The target is a phage tail protein from Leuconostoc.

Target sequence: MNYLVEIKTSLDNDKTLSQWEKMTFVGRIPQKYIDKTDMTTILITGLSNGFTGFGGNHSRAREQEIELKIWYKPNTSFEDFEWALNEAMESIGFYGFSYDGPEVDEETTQNKSVLQYRRTKFKGE

Starting binder sequence: SNIMALSALTKQDRSDLVDQAMDFLYEFKMTVKEAAMVLKDQEPDVSLEGIREVLRQVVKFARDSGSTDPDDAIRYVNSLTGDN

All structures and binding effects here are computed, not measured, and could be mistaken.

## Arginine at 20

Would Q20R tighten or loosen the predicted grip on the target? Loosen it. In the binder's second helix, glutamine and arginine both rest against target R28, so the mutation may bring two positive charges too close. Binder D13 also loses its salt bridge to target K32, and binder V38 leaves target K8 and V26. The starting design remains the current lead.

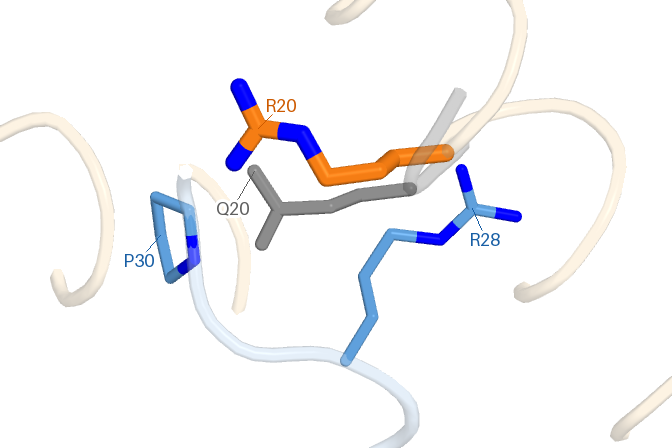
Q20R beside target R28 and P30, with the old side chain in gray, the new one in orange and target residues in blue. Only one of the repeated predictions is pictured each time, with dashes for its possible hydrogen bonds; some don't hold up in repeat predictions, and the text doesn't count them.

## Two aspartates in helix 2

Does D13R + D23Y reduce the binder's hold? Yes, the modelled hold is reduced. These aspartates form salt bridges with target K32 and R28, respectively. Afterwards, binder R13 puts a positive charge near that lysine, and binder Y23 finds no lasting partner. Either mutation could be responsible, and neither is kept.

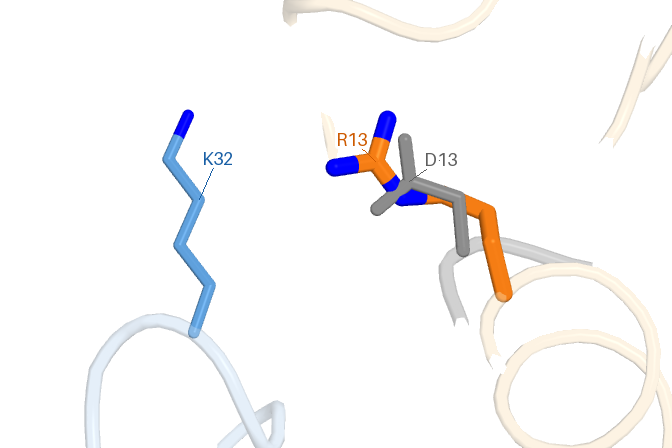
D13R with target K32.

## Histidine at 29

Is the K29H variant a stronger binder? No, it is predicted to bind about as well. Lysine and histidine at this loop position only graze target N2, so there seems little to gain or lose. The current lead stands.

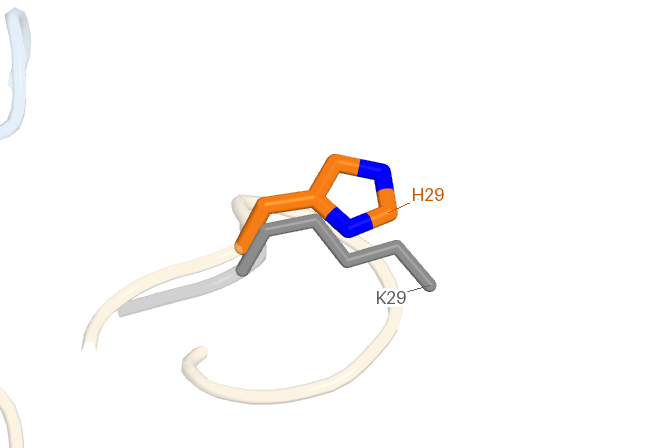
K29H, with no target residue near enough to draw.

## A shorter acid at 43

Does the E43D variant hold on more tightly? Seemingly not; its computed grip stays similar. This loop residue keeps its salt bridge to target K32, trading contact with target P30 for packing against K32 and Y33 and a hydrogen bond to Y33. Either acid appears to serve, and glutamate stays.

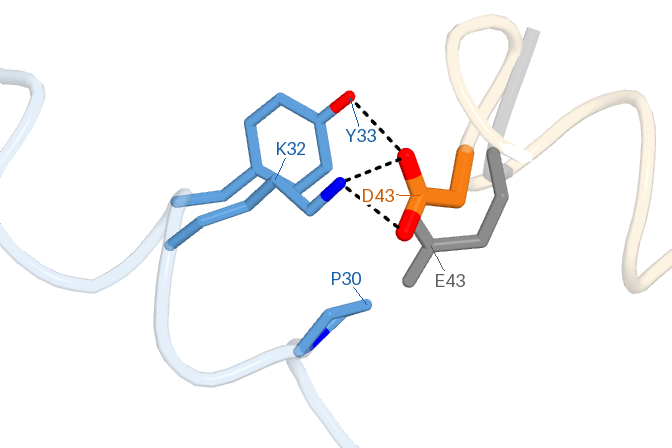
E43D among target P30, K32 and Y33.

## Positions 16 and 28

If D16R + F28V were adopted, would it be worth keeping? Not especially; predicted binding barely changes, and the pair is set aside. In helix 2, binder D16 lies against target P30 and hydrogen-bonds to the Q31 backbone, whereas arginine makes no stable contact. Valine at 28 retains the backbone hydrogen bond to target N2 and the packing against L4, but loses G27. Binder M30 gains contact with target V26, which may partly compensate.

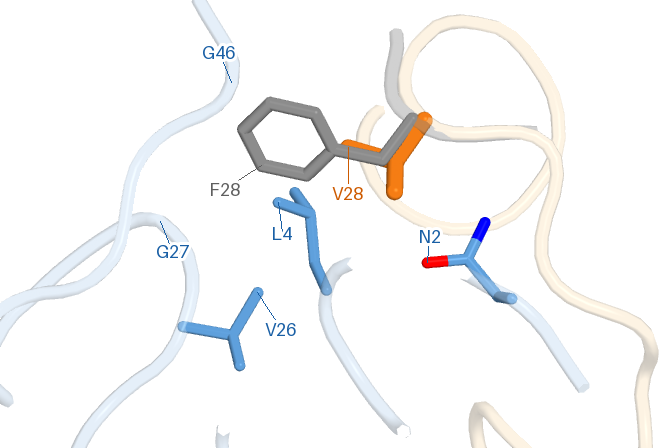
F28V with target N2, L4, V26, G27 and G46.

## The end of helix 3

Would Q42L + E43W tighten or loosen the modelled grip? Loosen it, so both are dropped. Leucine at 42 touches target F25 and P30, but its side chain cannot make glutamine's hydrogen bond to the target V26 backbone. Tryptophan in the adjoining loop gives up the salt bridge to target K32 and settles nowhere on the target. Losing polar partners probably costs something, though the two effects cannot be separated.

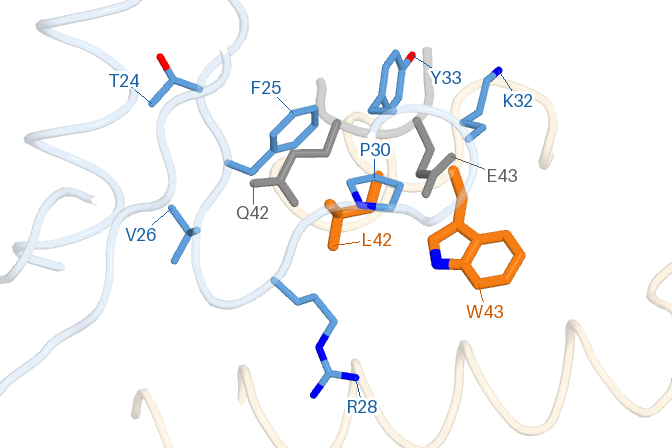
Q42L + E43W with target T24, F25, V26, R28, P30, K32 and Y33.

## Aspartate at 24

Does F24D reduce how well the binder holds on? Yes, the predicted hold is greatly reduced. Phenylalanine in helix 2 sits against target V26; aspartate loses that contact, and binder V38 also parts from target V26 and K8. A small, charged side chain is presumably a poor cover for this hydrophobic spot. Phenylalanine stays.

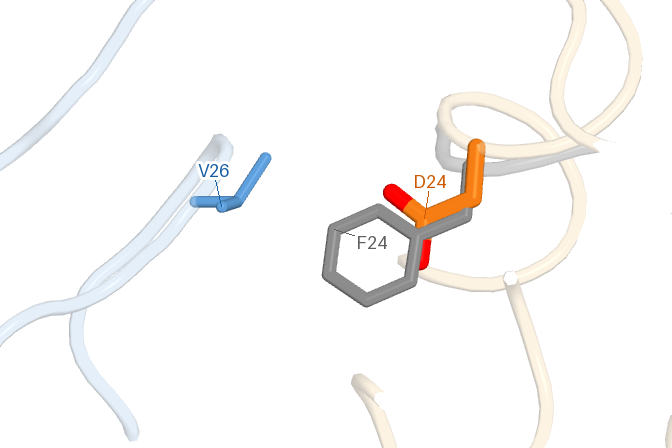
F24D with target V26.

## Arginine at 68

Is the T68R variant a stronger binder? No, it is expected to bind much the same, and it is not kept. Neither threonine nor arginine in this loop makes sustained contact with the target, which likely explains the indifference.

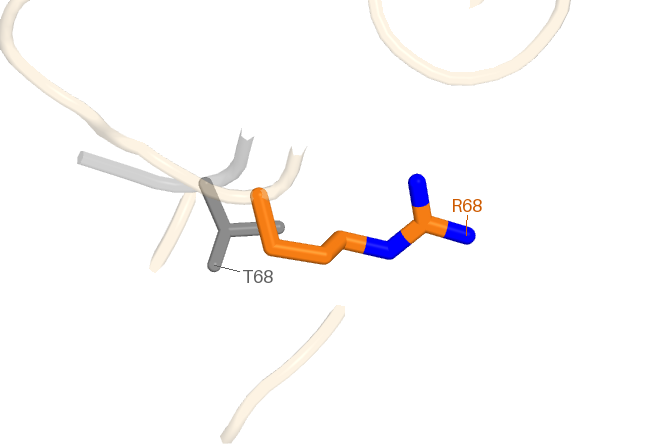
T68R, with no target residue within drawing range.

## Positions 12 and 46

Does the Q12V + V46E variant hold the target more tightly? Seemingly not; the modelled grip is similar. Binder Q12, in helix 2, brushes target Q31 and K32, and binder V46, in a loop, brushes that same lysine. Neither replacement keeps a steady contact, suggesting these glancing touches count for little. The current lead is unchanged.

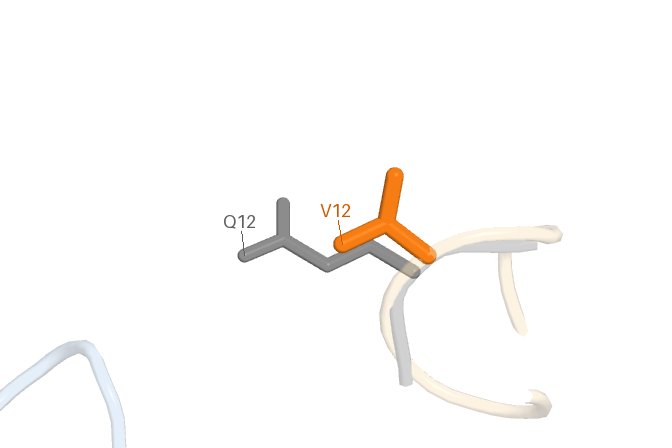
Q12V, with the old binder laid onto the new pose and no target residue close enough to draw.

## Serine at 20

Would Q20S be worth keeping? Yes, predicted binding improves, and this variant becomes the current lead. Glutamine presses against target R28, while serine hardly reaches it. The contacts alone do not explain the gain. Perhaps a small, neutral residue leaves the target's arginine more room, which would also fit the poorer result with Q20R.

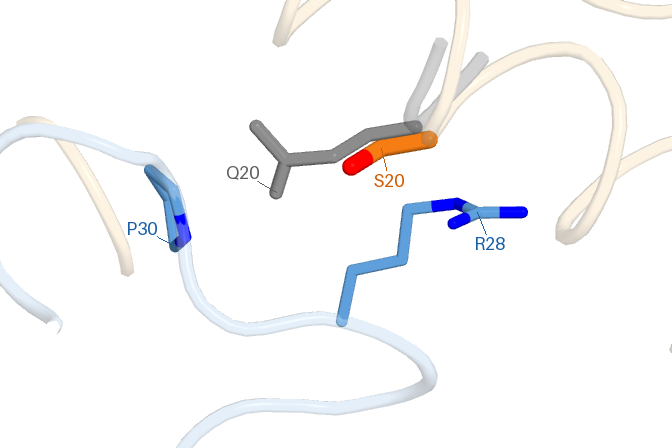
Q20S beside target R28 and P30.

## Glutamine at 23

Would D23Q tighten or loosen the computed grip? Tighten it. In the current lead, binder D23 no longer has its salt bridge to target R28, or any steady partner. Glutamine reaches target G27, and binder D16 gains a backbone hydrogen bond to target R28. A longer, neutral side chain plausibly suits this target loop better than an unpaired charge. The mutation is carried forward with Q20S.

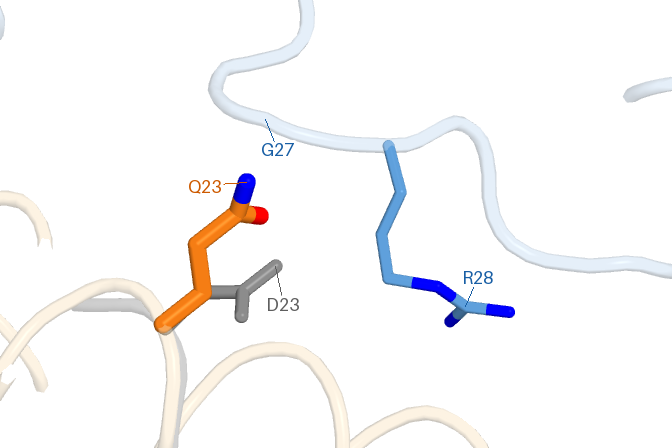
D23Q beside target G27 and R28.

## Positions 16 and 23

Does D16N + Q23F weaken the hold? Yes, the predicted hold falls sharply, and neither is kept. Binder D16 now has a salt bridge and a backbone hydrogen bond to target R28, besides its contacts with target P30 and Q31; asparagine merely skims Q31. Phenylalanine at 23 loses target G27. Since an earlier variant tolerates arginine at 16, position 23 is a reasonable suspect, but this pair cannot settle it.

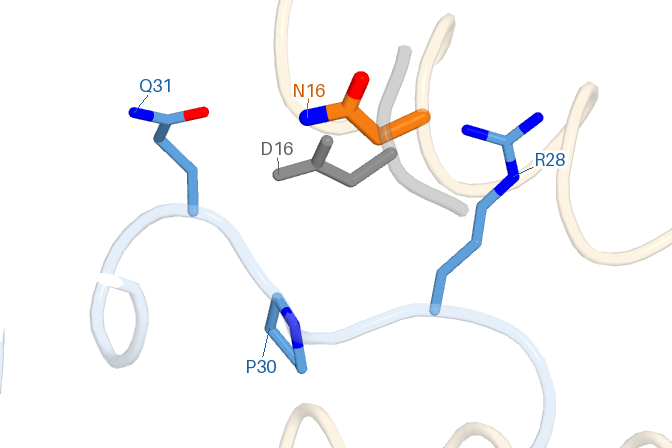
D16N with target R28, P30 and Q31.

## Tyrosine at 34

Is the E34Y variant a stronger binder? No, it is predicted to be far weaker. From helix 3, tyrosine still hydrogen-bonds to the target N2 backbone and touches V5, but no longer packs against N2. Nearby, binder F28 loses its hydrogen bond to target N2 and its contact with G46, and binder M30 leaves target V5. The bulky ring may unsettle this whole patch, outweighing contacts gained elsewhere. Glutamate stays.

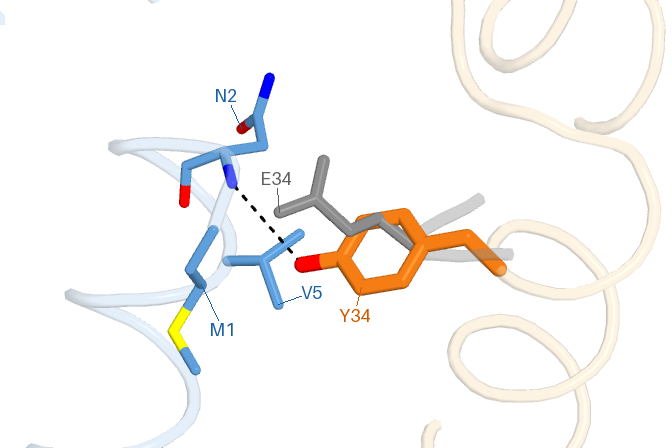
E34Y with target M1, N2 and V5.

## Serine at 16

Does the D16S variant hold on more tightly? Seemingly not; its predicted grip stays similar. Aspartate's contacts with target R28, P30 and Q31 give way to a hydrogen bond from serine to R28. The contacts do not explain why this costs so little, a reminder that a well-connected residue can still be replaceable. The current lead keeps aspartate.

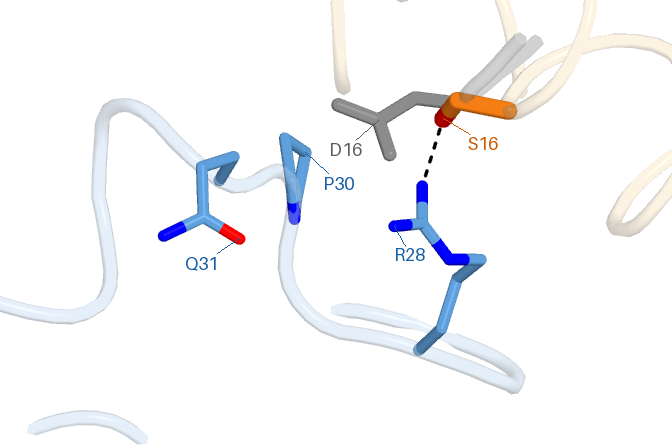
D16S with target R28, P30 and Q31.

## Isoleucine at 44

If P44I were adopted, would it earn its place? Not especially; computed binding barely changes. Proline in this loop only grazes target Y33, and isoleucine only grazes target K32 and Y33. The position seems too peripheral to use the extra hydrophobic surface, and proline stays.

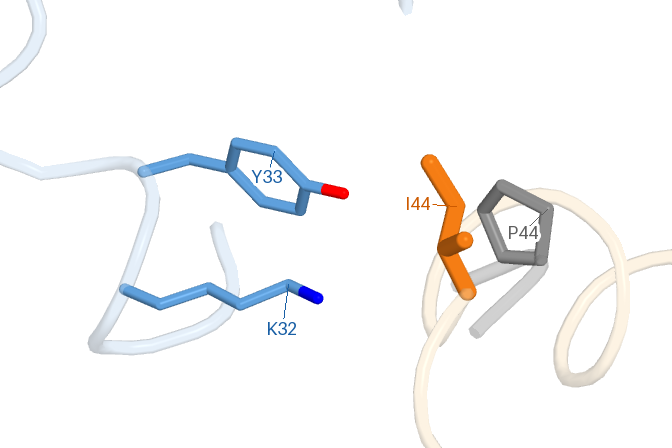
P44I near target K32 and Y33.

## Tyrosine at 28

Would F28Y tighten or loosen the predicted grip? Tighten it. Tyrosine preserves phenylalanine's packing against target L4, V26, G27 and G46, along with the backbone hydrogen bond to target N2. It also adds a hydrogen bond to the target G46 backbone. The likely benefit is a hydroxyl that finds a partner while the ring keeps its seat. The mutation joins the current lead.

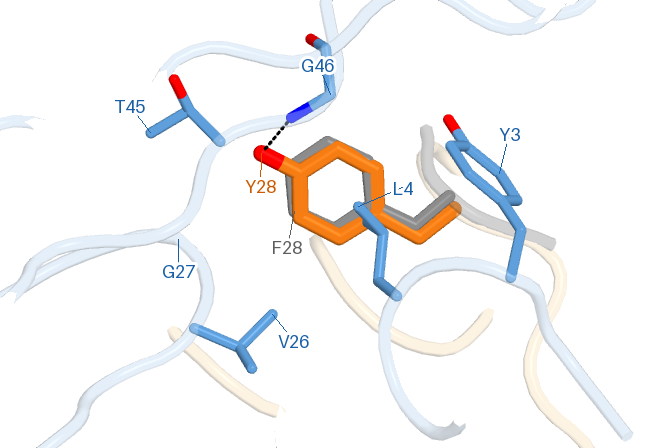
F28Y among target Y3, L4, V26, G27, T45 and G46.

## Positions 19 and 41

Does D19A + D41S reduce the binder's hold? No, the modelled hold becomes firmer, and both are kept. Alanine in helix 2 still lies against target R28, though aspartate's salt bridge is gone. In helix 3, binder D41 sits near the like charge of target D12; serine removes that pairing and hydrogen-bonds to target K8. Relief of repulsion is a plausible cause, but neither mutation is tested alone.

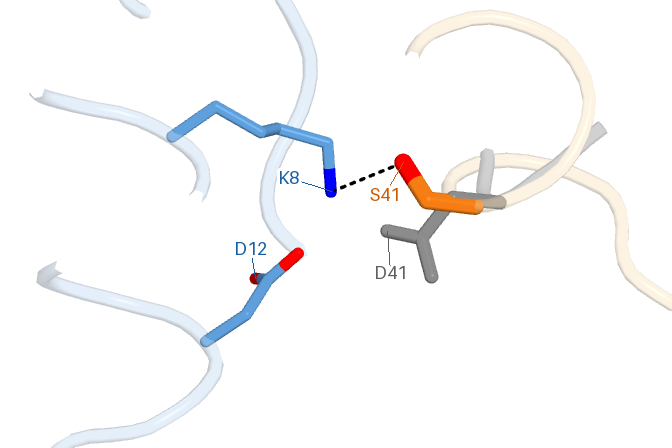
D41S with target K8 and D12.

## What the target wants

The best design carries D19A + Q20S + D23Q + F28Y + D41S. It is predicted to bind far better than the starting design, and its interface is modelled with confidence.

Final binder sequence: SNIMALSALTKQDRSDLVASAMQFLYEYKMTVKEAAMVLKSQEPDVSLEGIREVLRQVVKFARDSGSTDPDDAIRYVNSLTGDN

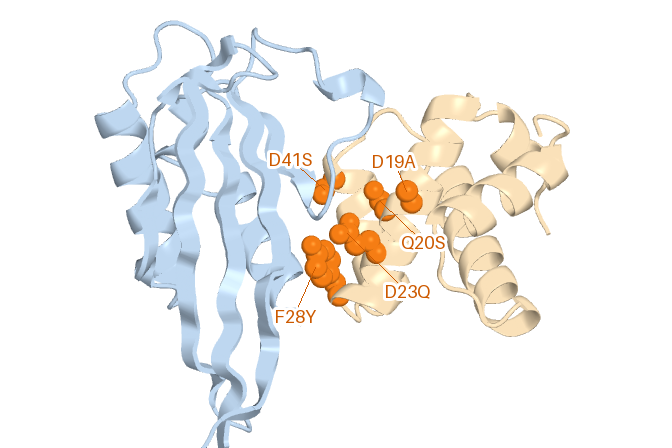
The whole final complex, with the target in pale blue, the binder in pale orange and side chains that differ from the start as orange spheres.

The predictions favor aromatic residues on binder helix 2: phenylalanine at 24 against target V26, and tyrosine at 28 against target L4, V26 and G27, with a hydrogen bond to the G46 backbone. Along the target's G27 and R28, they favor a small serine at binder position 20 and glutamine at 23. Alanine at 19 and serine at 41, facing target R28 and K8, are supported only as a pair.

They also favor keeping binder E34 against target N2 and V5. On less direct evidence, they favor binder Q42 bonded to the target V26 backbone, and acids at binder positions 13 and 43 near target K32. Binder position 16 appears tolerant, and the mutations tried at 12, 29, 44, 46 and 68 make little predicted difference.

The clearest things to avoid in the binder are aspartate at 24, tyrosine at 34 and the combination of asparagine at 16 with phenylalanine at 23. The predictions also lean against placing like charges together, whether arginine beside target R28 or K32, or an acid beside target D12.